Interface edits in a nanobody designed against a beta/gamma crystallin domain protein

The target is the Streptomyces killer toxin-like beta/gamma crystallin domain-containing protein from Cryptosporangium arvum.

Target sequence: MSRKFHGGRNGMRKPTTVALTIVAMALAVLGWQSPALAVNEVACGTRTDLAKAWDVSGTHCYANAGAMSINLTNVTRLCAGNNVVSWTVWPTATSATQLRQNRWQCNYDVRFVKATRVSIS

Starting nanobody, numbered sequentially along the chain: QVQLQESGGGLVQAGGSLRLSCAASGTISSIYLMGWYRQAPGKERELVAGIFRGGSTYYADSVKSRFTISRDNAKNTVYLQMNSLKPEDTAVYYCAALSTTNNIRMYWGQGTQVTVSS

Predicted complex (target, then binder):
């Protein structure tokens, strides 16, 4: 009667299998991004039909319907391109408001401390 | 549309005081935030102080305790009291208004020069 001594003689190897499973599940959890509806940041290139923001670091372009968290600082221009866009903008460091644009609208001469969200419908 | 008219800039010695005024006209019921930006030569325009429709205020760290923003609703005018002025405060000061009716717009005054001599 040696259920454990023969059937379990590789018990220490079972922790190795469990460890690999845990690592795989943790990587799957960390790798899963589930934006129900998501905007993508894309290269601006020569396109003019994208939602576009200008900040301290340069230009940022966005495509597709949905929403995305962003981290833009010192925003000076926002354009909708061929989109209906809403931006969460911060006129001060402590107060946010929504800036809504229809297709082909721009706000050229703004000064927002930051922008934290873009939404394209 | 919103129009903004600044006044009150000038030359002042370090340690002195100035009071800037900005009168707003037009569709002023749409104004959410009024305030002051400044731009020194070769530098970015920066927010100095703001006052929201509800009366709360914002100040840049560089001017806290020295500058005070206030509003006279009867005159639709915002004031920036600038005390203990330093040469580093030398800039063109712009009034700005953020309107939120229908679509967000930012309106700018013409600017007023403030020069603080040492």
């Amino acid at each position: 009667m040696s259920r454990k001594f023969h059937g379990g003689r590789n018990g220490m190897r079972k922790p190795t299998t469990v460890a690999l499973t845990i690592v795989a599940m943790a990587l799957a959890v960390l790798g899963w991004q589930s934006p129900a509806l998501a905007v993508n940041e894309v290269a601006c290139g020569t396109r003019t039909d994208l939602a576009k923001a200008w900040d301290v670091s340069g230009t940022h372009c966005y495509a597709n319907a949905g929403a995305m968290s962003i981290n833009l600082t010192n925003v000076t221009r926002l354009c909708a391109g061929n989109n209906v866009v809403s931006w969460t903008v911060w006129p001060t460091a402590t107060s946010a408001t929504q800036l809504r644009q229809n297709r082909w609208q721009c706000n050229y001469d703004v000064r927002f401390v930051k922008a934290t969200r873009v939404s394209i419908s | 549309q919103v129009q903004l008219q600044e006044s009150g800039g000038g030359l002042v010695q370090a340690g002195g005081s100035l009071r800037l005024s900005c009168a707003a006209s037009g569709t002023i019921s749409s104004i959410y935030l009024m305030g002051w930006y400044r731009q020194a030569p070769g530098k970015e325009r920066e927010l100095v102080a703001g006052i929201f429709r509800g009366g709360s205020t914002y100040y840049a760290d560089s001017v806290k305790s020295r500058f005070t923003i206030s509003r006279d609703n009867a005159k639709n005018t915002v004031y920036l009291q600038m005390n203990s002025l330093k040469p580093e405060d030398t800039a063109v000061y712009y009034c700005a208004a953020l309107s939120t009716t229908n679509n967000i717009r930012m309106y700018w005054g013409q600017g007023t020069q403030v020069t603080v001599s040492s």

All structures and binding effects described here come from computation rather than measurement.

The first variant carries Y58->V/R105->L. In the starting binder, Y58 of CDR2 rests against target T92 and A93, while R105 of CDR3 has no stable contact. With these edits, predicted binding gets worse. The variant cannot be placed reliably on the target. Valine may be too short to cover the loop as tyrosine does, but the effects of the two edits cannot be separated. The starting design remains the current lead.

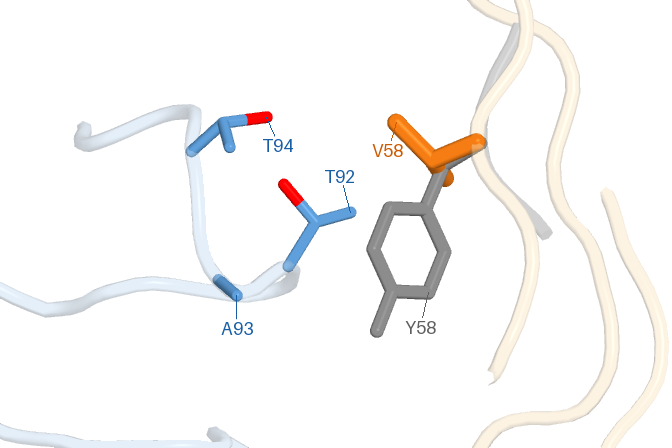
Binder edit Y58->V beside target T92, A93 and T94, with the old side chain gray, the new one orange and target residues blue. Here and below, any dashes link polar atoms that lie close in one sampled model; the text counts only contacts that most of the models share.

The binder is next changed by F52->R/L98->R. Its F52, in CDR2, lies against target T92 and S95, and its L98, in CDR3, against target P91. What follows is a large predicted impairment of binding, with no dependable model of the complex. Charged side chains plausibly make poor substitutes for nonpolar packing on these uncharged residues.

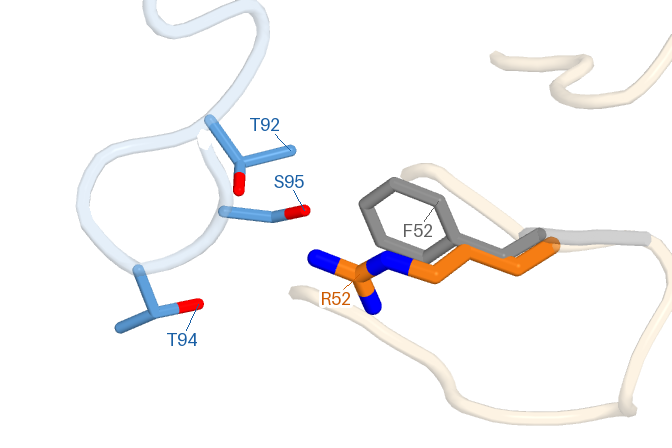
Edit F52->R, overlaid on the lead's pose, with target T92, T94 and S95.

Y58->I/L98->M replaces the binder's tyrosine at target T92 and A93 and its leucine at target P91. The pair leaves the nanobody a much weaker binder in the prediction. Its position on the target is uncertain, so contacts cannot show which edit is responsible, although keeping both side chains hydrophobic is apparently not enough.

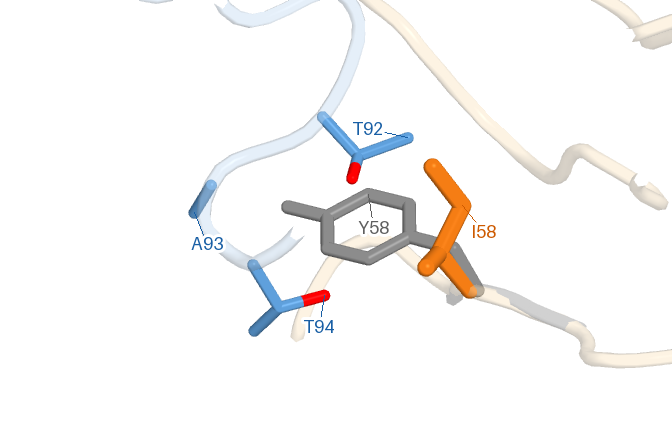
Edit Y58->I, overlaid on the lead's pose, with target T92, A93 and T94.

Y32->T/N103->S shortens two binder residues: Y32 of CDR1, which grazes target S95, and N103 of CDR3, which hydrogen bonds to target Q105. These edits are expected to leave the nanobody binding far less tightly. No trustworthy arrangement emerges, and the modest original contacts do not readily explain so large a loss.

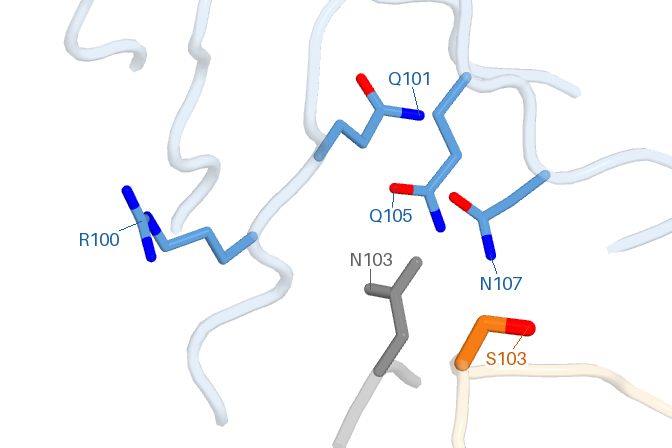
Edit N103->S with target R100, Q101, Q105 and N107.

F52->Y/Y58->R alters the CDR2 rings that together cover target T92, A93 and S95. Engineered into the current lead, the edits greatly loosen predicted binding. The binding mode is unresolved. The added hydroxyl at position 52, the long cation at position 58, or both may fit this loop poorly.

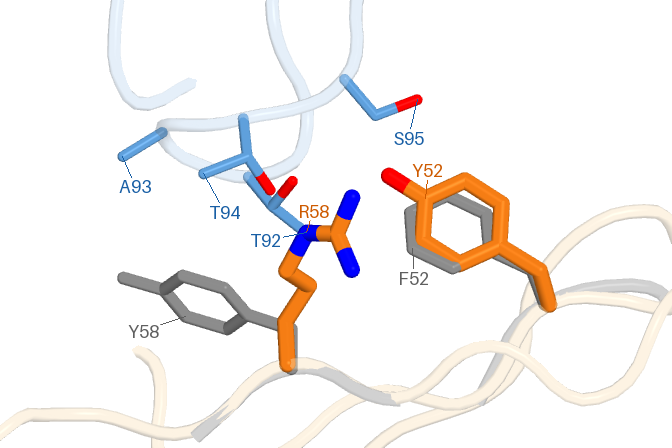
Edits F52->Y/Y58->R, overlaid on the lead's pose, with target T92 through S95.

M34->V/Y58->D changes a CDR1 methionine with no stable target contact, along with the tyrosine lying on target T92 and A93. It yields a binder predicted to grip the target far more firmly, and this becomes the current lead. D58 still packs against target T92, and now hydrogen bonds to T92 and T94 and to the backbone of T94. A short carboxylate probably suits this loop because threonine hydroxyls and backbone amides can donate hydrogen bonds to it.

Elsewhere, binder L33 settles against target T92. Target R111 gains a salt bridge with binder E44 and a hydrogen bond with the backbone of binder R45, while its own backbone loses the bond to binder Y37. V34 stays off the target, but an indirect contribution from it cannot be excluded.

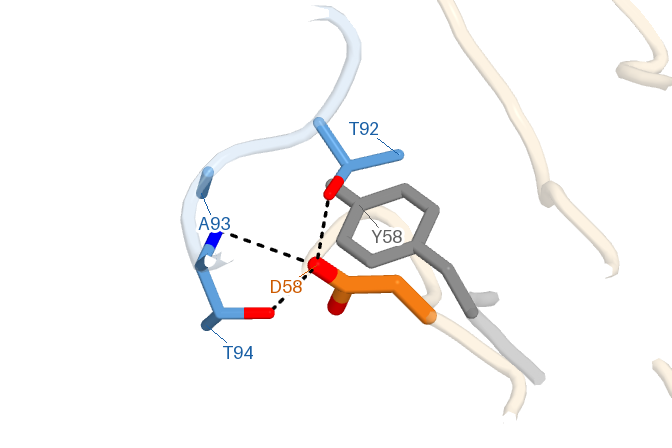
Edit Y58->D with target T92, A93 and T94.

T100->N/N102->G concerns two CDR3 residues, neither in steady contact with the target. Here, modelled binding gets better, and both edits are carried forward. The new residues make no steady contact either, and binder Y32 loses a hydrogen bond to target S95, so the contacts do not explain the gain. Glycine might let the loop adopt a more favorable shape.

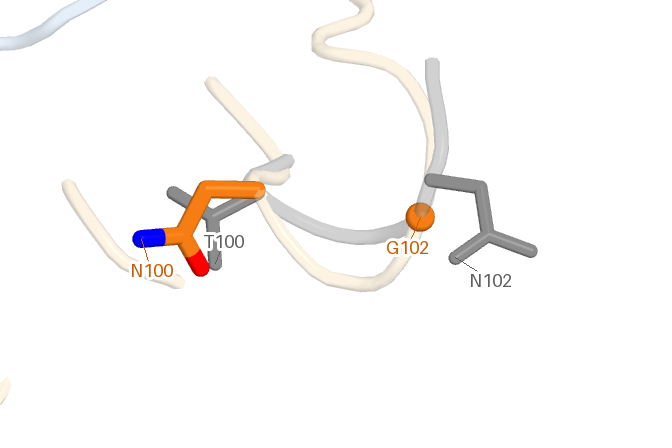
Edits T100->N/N102->G in the binder.

The lead is then changed by Y32->R/M106->L. Binder Y32 now leans on target T97, and M106 of CDR3 on target V110 and R111. The computed result is a severe impairment of binding, without a well-defined complex. Branched leucine may fit less well than flexible methionine, though the arginine could share the cost.

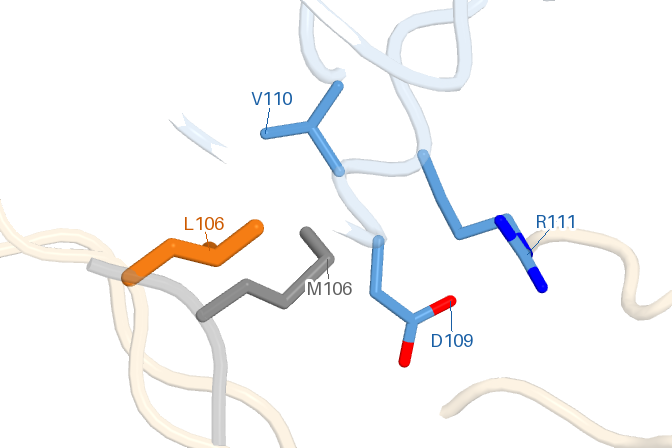
Edit M106->L with target D109, V110 and R111.

Y32->R/F52->L again replaces the tyrosine at target T97, this time together with the phenylalanine at target T92 and S95. It leaves the nanobody a weaker predicted binder. R32 hydrogen bonds to target T97, and D58 gains a bond to the backbone of target A93, but L52 reaches only target S95. The new polar contacts seem not to repay the lost aromatic packing.

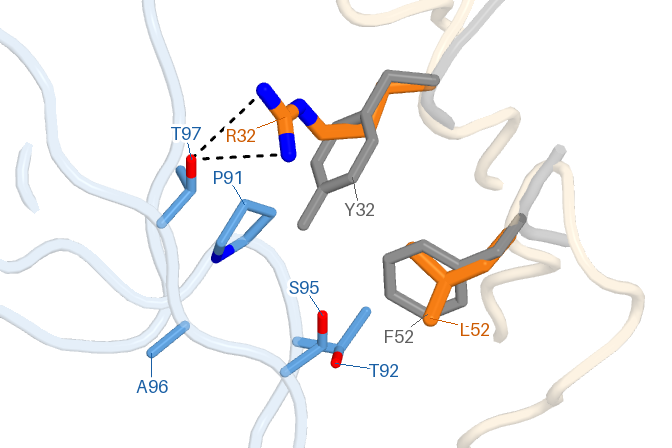
Edits Y32->R/F52->L with target P91, T92, S95, A96 and T97.

D58->Y/L98->I puts tyrosine back in place of the aspartate bonded to target T92 and T94, and alters the leucine now touching target P91 and F112. The variant is expected to bind much less tightly. It has no reliable placement. Loss of the aspartate's hydrogen bonds is a likely cause, and branching closer to the backbone at position 98 may add to it.

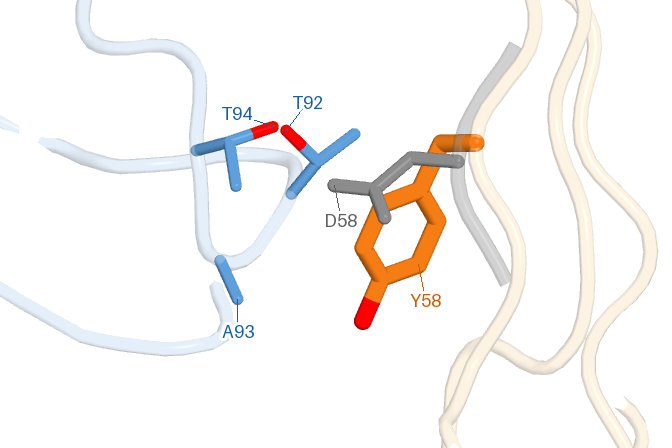
Edit D58->Y with target T92, A93 and T94.

F52->T/D58->H exchanges both the ring on target T92 and S95 and the carboxylate at target T92 and T94. Introduced into the current lead, the pair sharply loosens modelled binding. New contacts cannot be assigned with confidence. Threonine offers less packing surface and histidine lacks the negative charge, so CDR2 probably loses much of its hold on the loop.

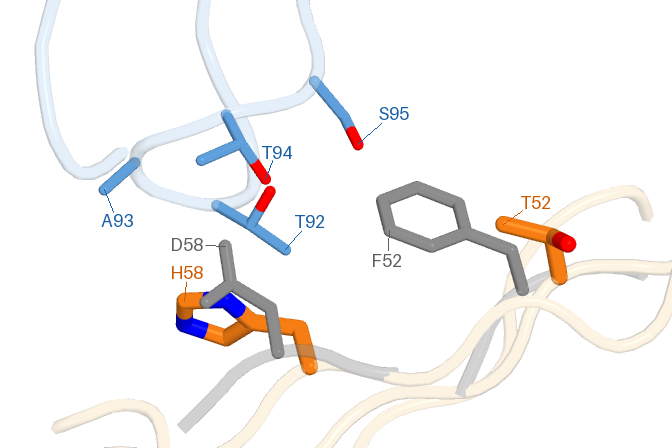
Edits F52->T/D58->H with target T92 through S95.

L33->W/F52->H edits binder L33, which sits against target P91 and T92, and F52, which shares target T92 and also meets S95. This yields a binder computed to grip far less firmly than the current lead. Its orientation is uncertain. Tryptophan may crowd the space around target P91, and histidine may be too polar to replace phenylalanine.

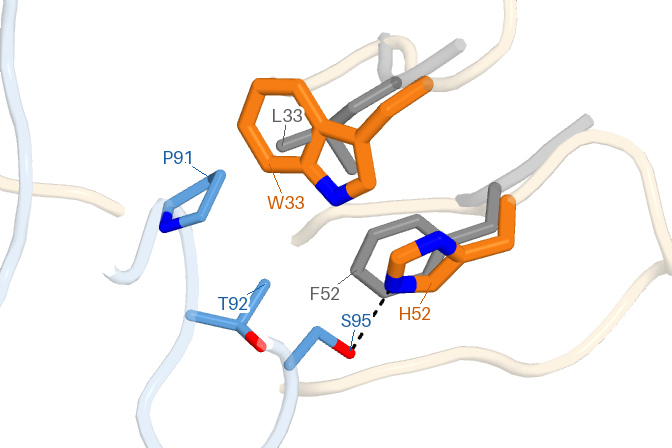
Edits L33->W/F52->H with target P91, T92 and S95.

D58->W/I104->R replaces the aspartate at target T92 and T94 and a CDR3 isoleucine that packs against target L99 while its backbone hydrogen bonds to target N107. With this pair, predicted binding gets much worse, and no convincing complex is obtained. Tryptophan cannot accept hydrogen bonds as aspartate does, and arginine would bring charge to a nonpolar contact, so either could be responsible.

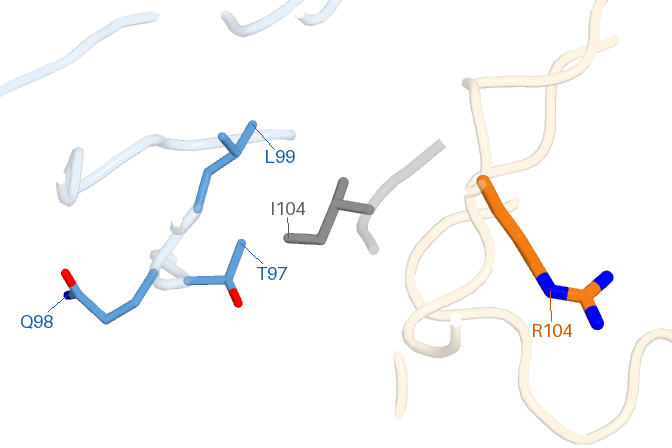
Edit I104->R, overlaid on the lead's pose, with target T97, Q98 and L99.

The binder is changed by N103->S/M106->W at an asparagine that now only brushes target Q105 and the methionine lying on target V110 and R111. A large impairment of predicted binding follows. S103 makes no lasting contact. W106 keeps the methionine's partners and also reaches target F112, which binder L98 no longer touches. The bulky ring may displace existing packing, although N103->S has now appeared in two much weaker variants and may matter too.

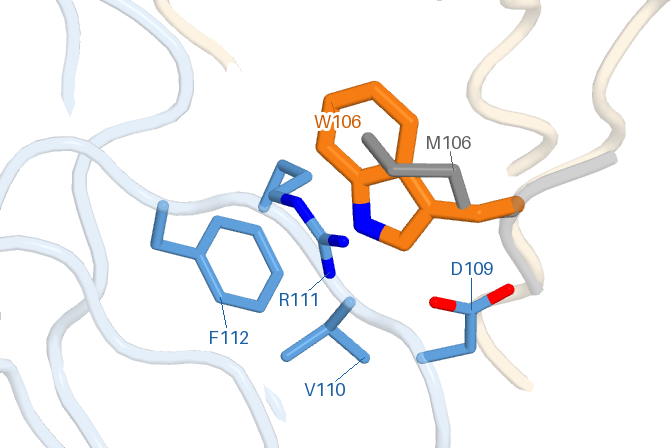
Edit M106->W with target D109 through F112.

L98->M/S99->Y alters adjacent CDR3 residues, the first touching target P91 and F112 and the second lacking a stable partner. It leaves the nanobody a stronger predicted binder, and the variant becomes the current lead. M98 keeps the leucine's partners, and Y99 has no stable contact. Binder N100 now hydrogen bonds to target T97 and binder N103 to target N107, while D58 adds packing against target T94. The benefit may therefore come from a resettling of CDR3, with neither edit separately credited. Methionine is evidently tolerated here, which casts suspicion on Y58->I in the earlier pairing, albeit in a different background.

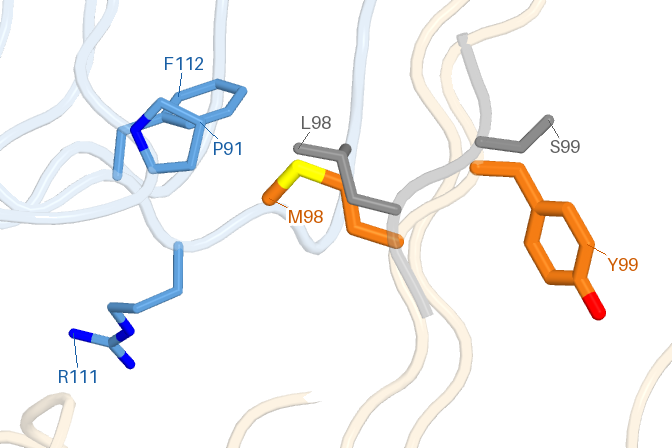
Edits L98->M/S99->Y with target P91, R111 and F112.

F52->W/I104->R enlarges the ring at target T92 and S95 and replaces the isoleucine that now touches both target L99 and F112. The variant is expected to bind far less tightly, and its pose is undetermined. Both variants containing R104 fare badly, consistent with a hydrophobic patch that disfavors charge, though each also carries a new tryptophan.

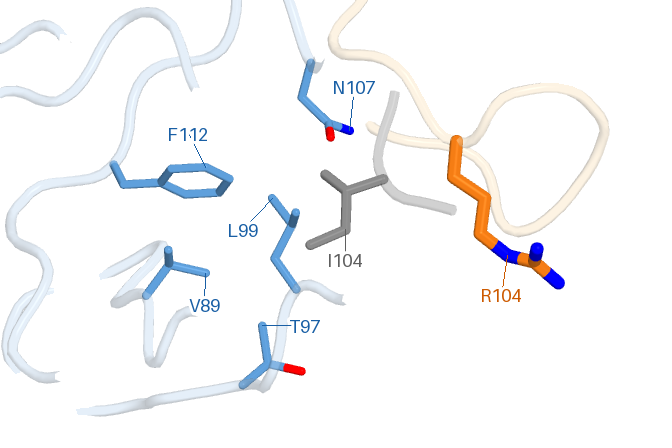
Edit I104->R, overlaid on the lead's pose, with target V89, T97, L99, N107 and F112.

F52->L/N100->Y changes the phenylalanine on target T92 and S95 and the asparagine bonded to target T97. Built into the current lead, these edits loosen computed binding. Y100 packs against target T97 and hydrogen bonds to the backbone of target Q98, and D58 gains a bond to the backbone of target A93, but L52 only skims target S95. As in the earlier L52 variant, this position loses target T92, suggesting that leucine covers the loop less well than phenylalanine.

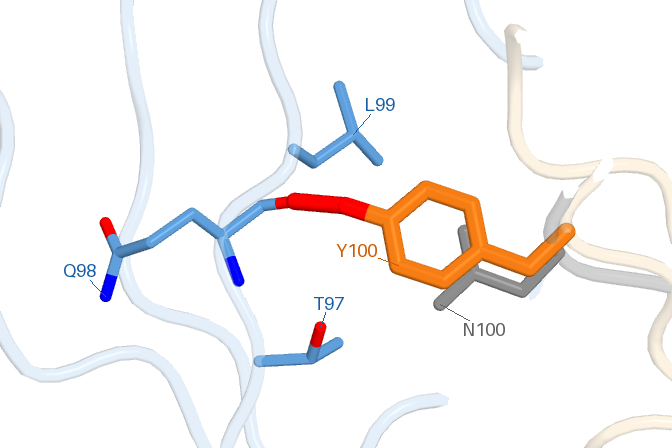
Edit N100->Y with target T97, Q98 and L99.

D58->L/I104->M replaces the aspartate engaging target T92 and T94 and the isoleucine against target L99 and F112. It yields a binder predicted to grip much less firmly, with no dependable geometry. Leucine is close to aspartate in shape but has no side-chain hydrogen bonding, which again points to a polar requirement at position 58. The methionine may also contribute.

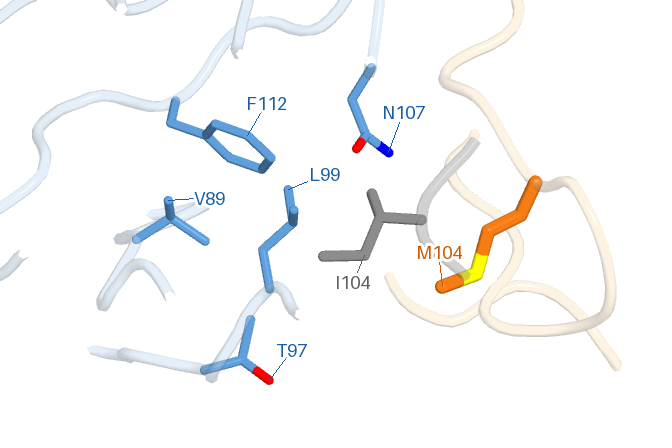
Edit I104->M, overlaid on the lead's pose, with target V89, T97, L99, N107 and F112.

The best design overall carries M34->V/Y58->D/L98->M/S99->Y/T100->N/N102->G. It is predicted to bind far better than the starting nanobody, and its interface is modelled with confidence.

Final sequence: QVQLQESGGGLVQAGGSLRLSCAASGTISSIYLVGWYRQAPGKERELVAGIFRGGSTDYADSVKSRFTISRDNAKNTVYLQMNSLKPEDTAVYYCAAMYNTGNIRMYWGQGTQVTVSS

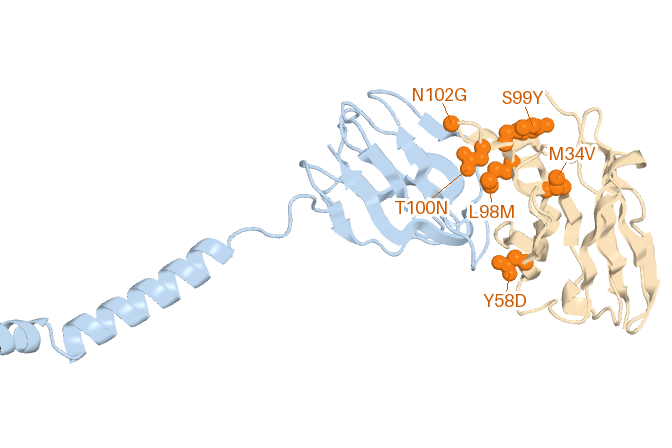
The final complex, with the target pale blue, the binder pale orange and side chains that differ from the start as orange spheres.

The predictions favor a binder that meets the target loop from P91 to S95 with both hydrogen bonds and packing. Aspartate is preferred at binder position 58, facing target T92 and T94, and every variant introducing an aliphatic, aromatic or basic residue there fares worse. Binder L33 and F52 supply the neighboring nonpolar surface, and no variant replacing F52 improves on its lead.

In CDR3, the predictions favor medium-sized hydrophobic side chains: M98 against target P91 and F112, I104 against target L99 and F112, and M106 against target V110 and R111. Asparagines at binder positions 100 and 103 add hydrogen bonds to the target strand residues T97 and N107. The unedited framework surrounds target R111 with Y37, E44, the R45 backbone and W108, while binder L47 covers target T92 and V113.

The changes to avoid, by these predictions, are removing the carboxylate at binder position 58, replacing F52, placing arginine at the nonpolar contacts of 98 or 104, and putting tryptophan at 33 or 106. Because all edits come in pairs, each of these preferences is an inference. Residues without direct contacts also deserve attention, since every variant with better predicted binding includes an edit at such a position.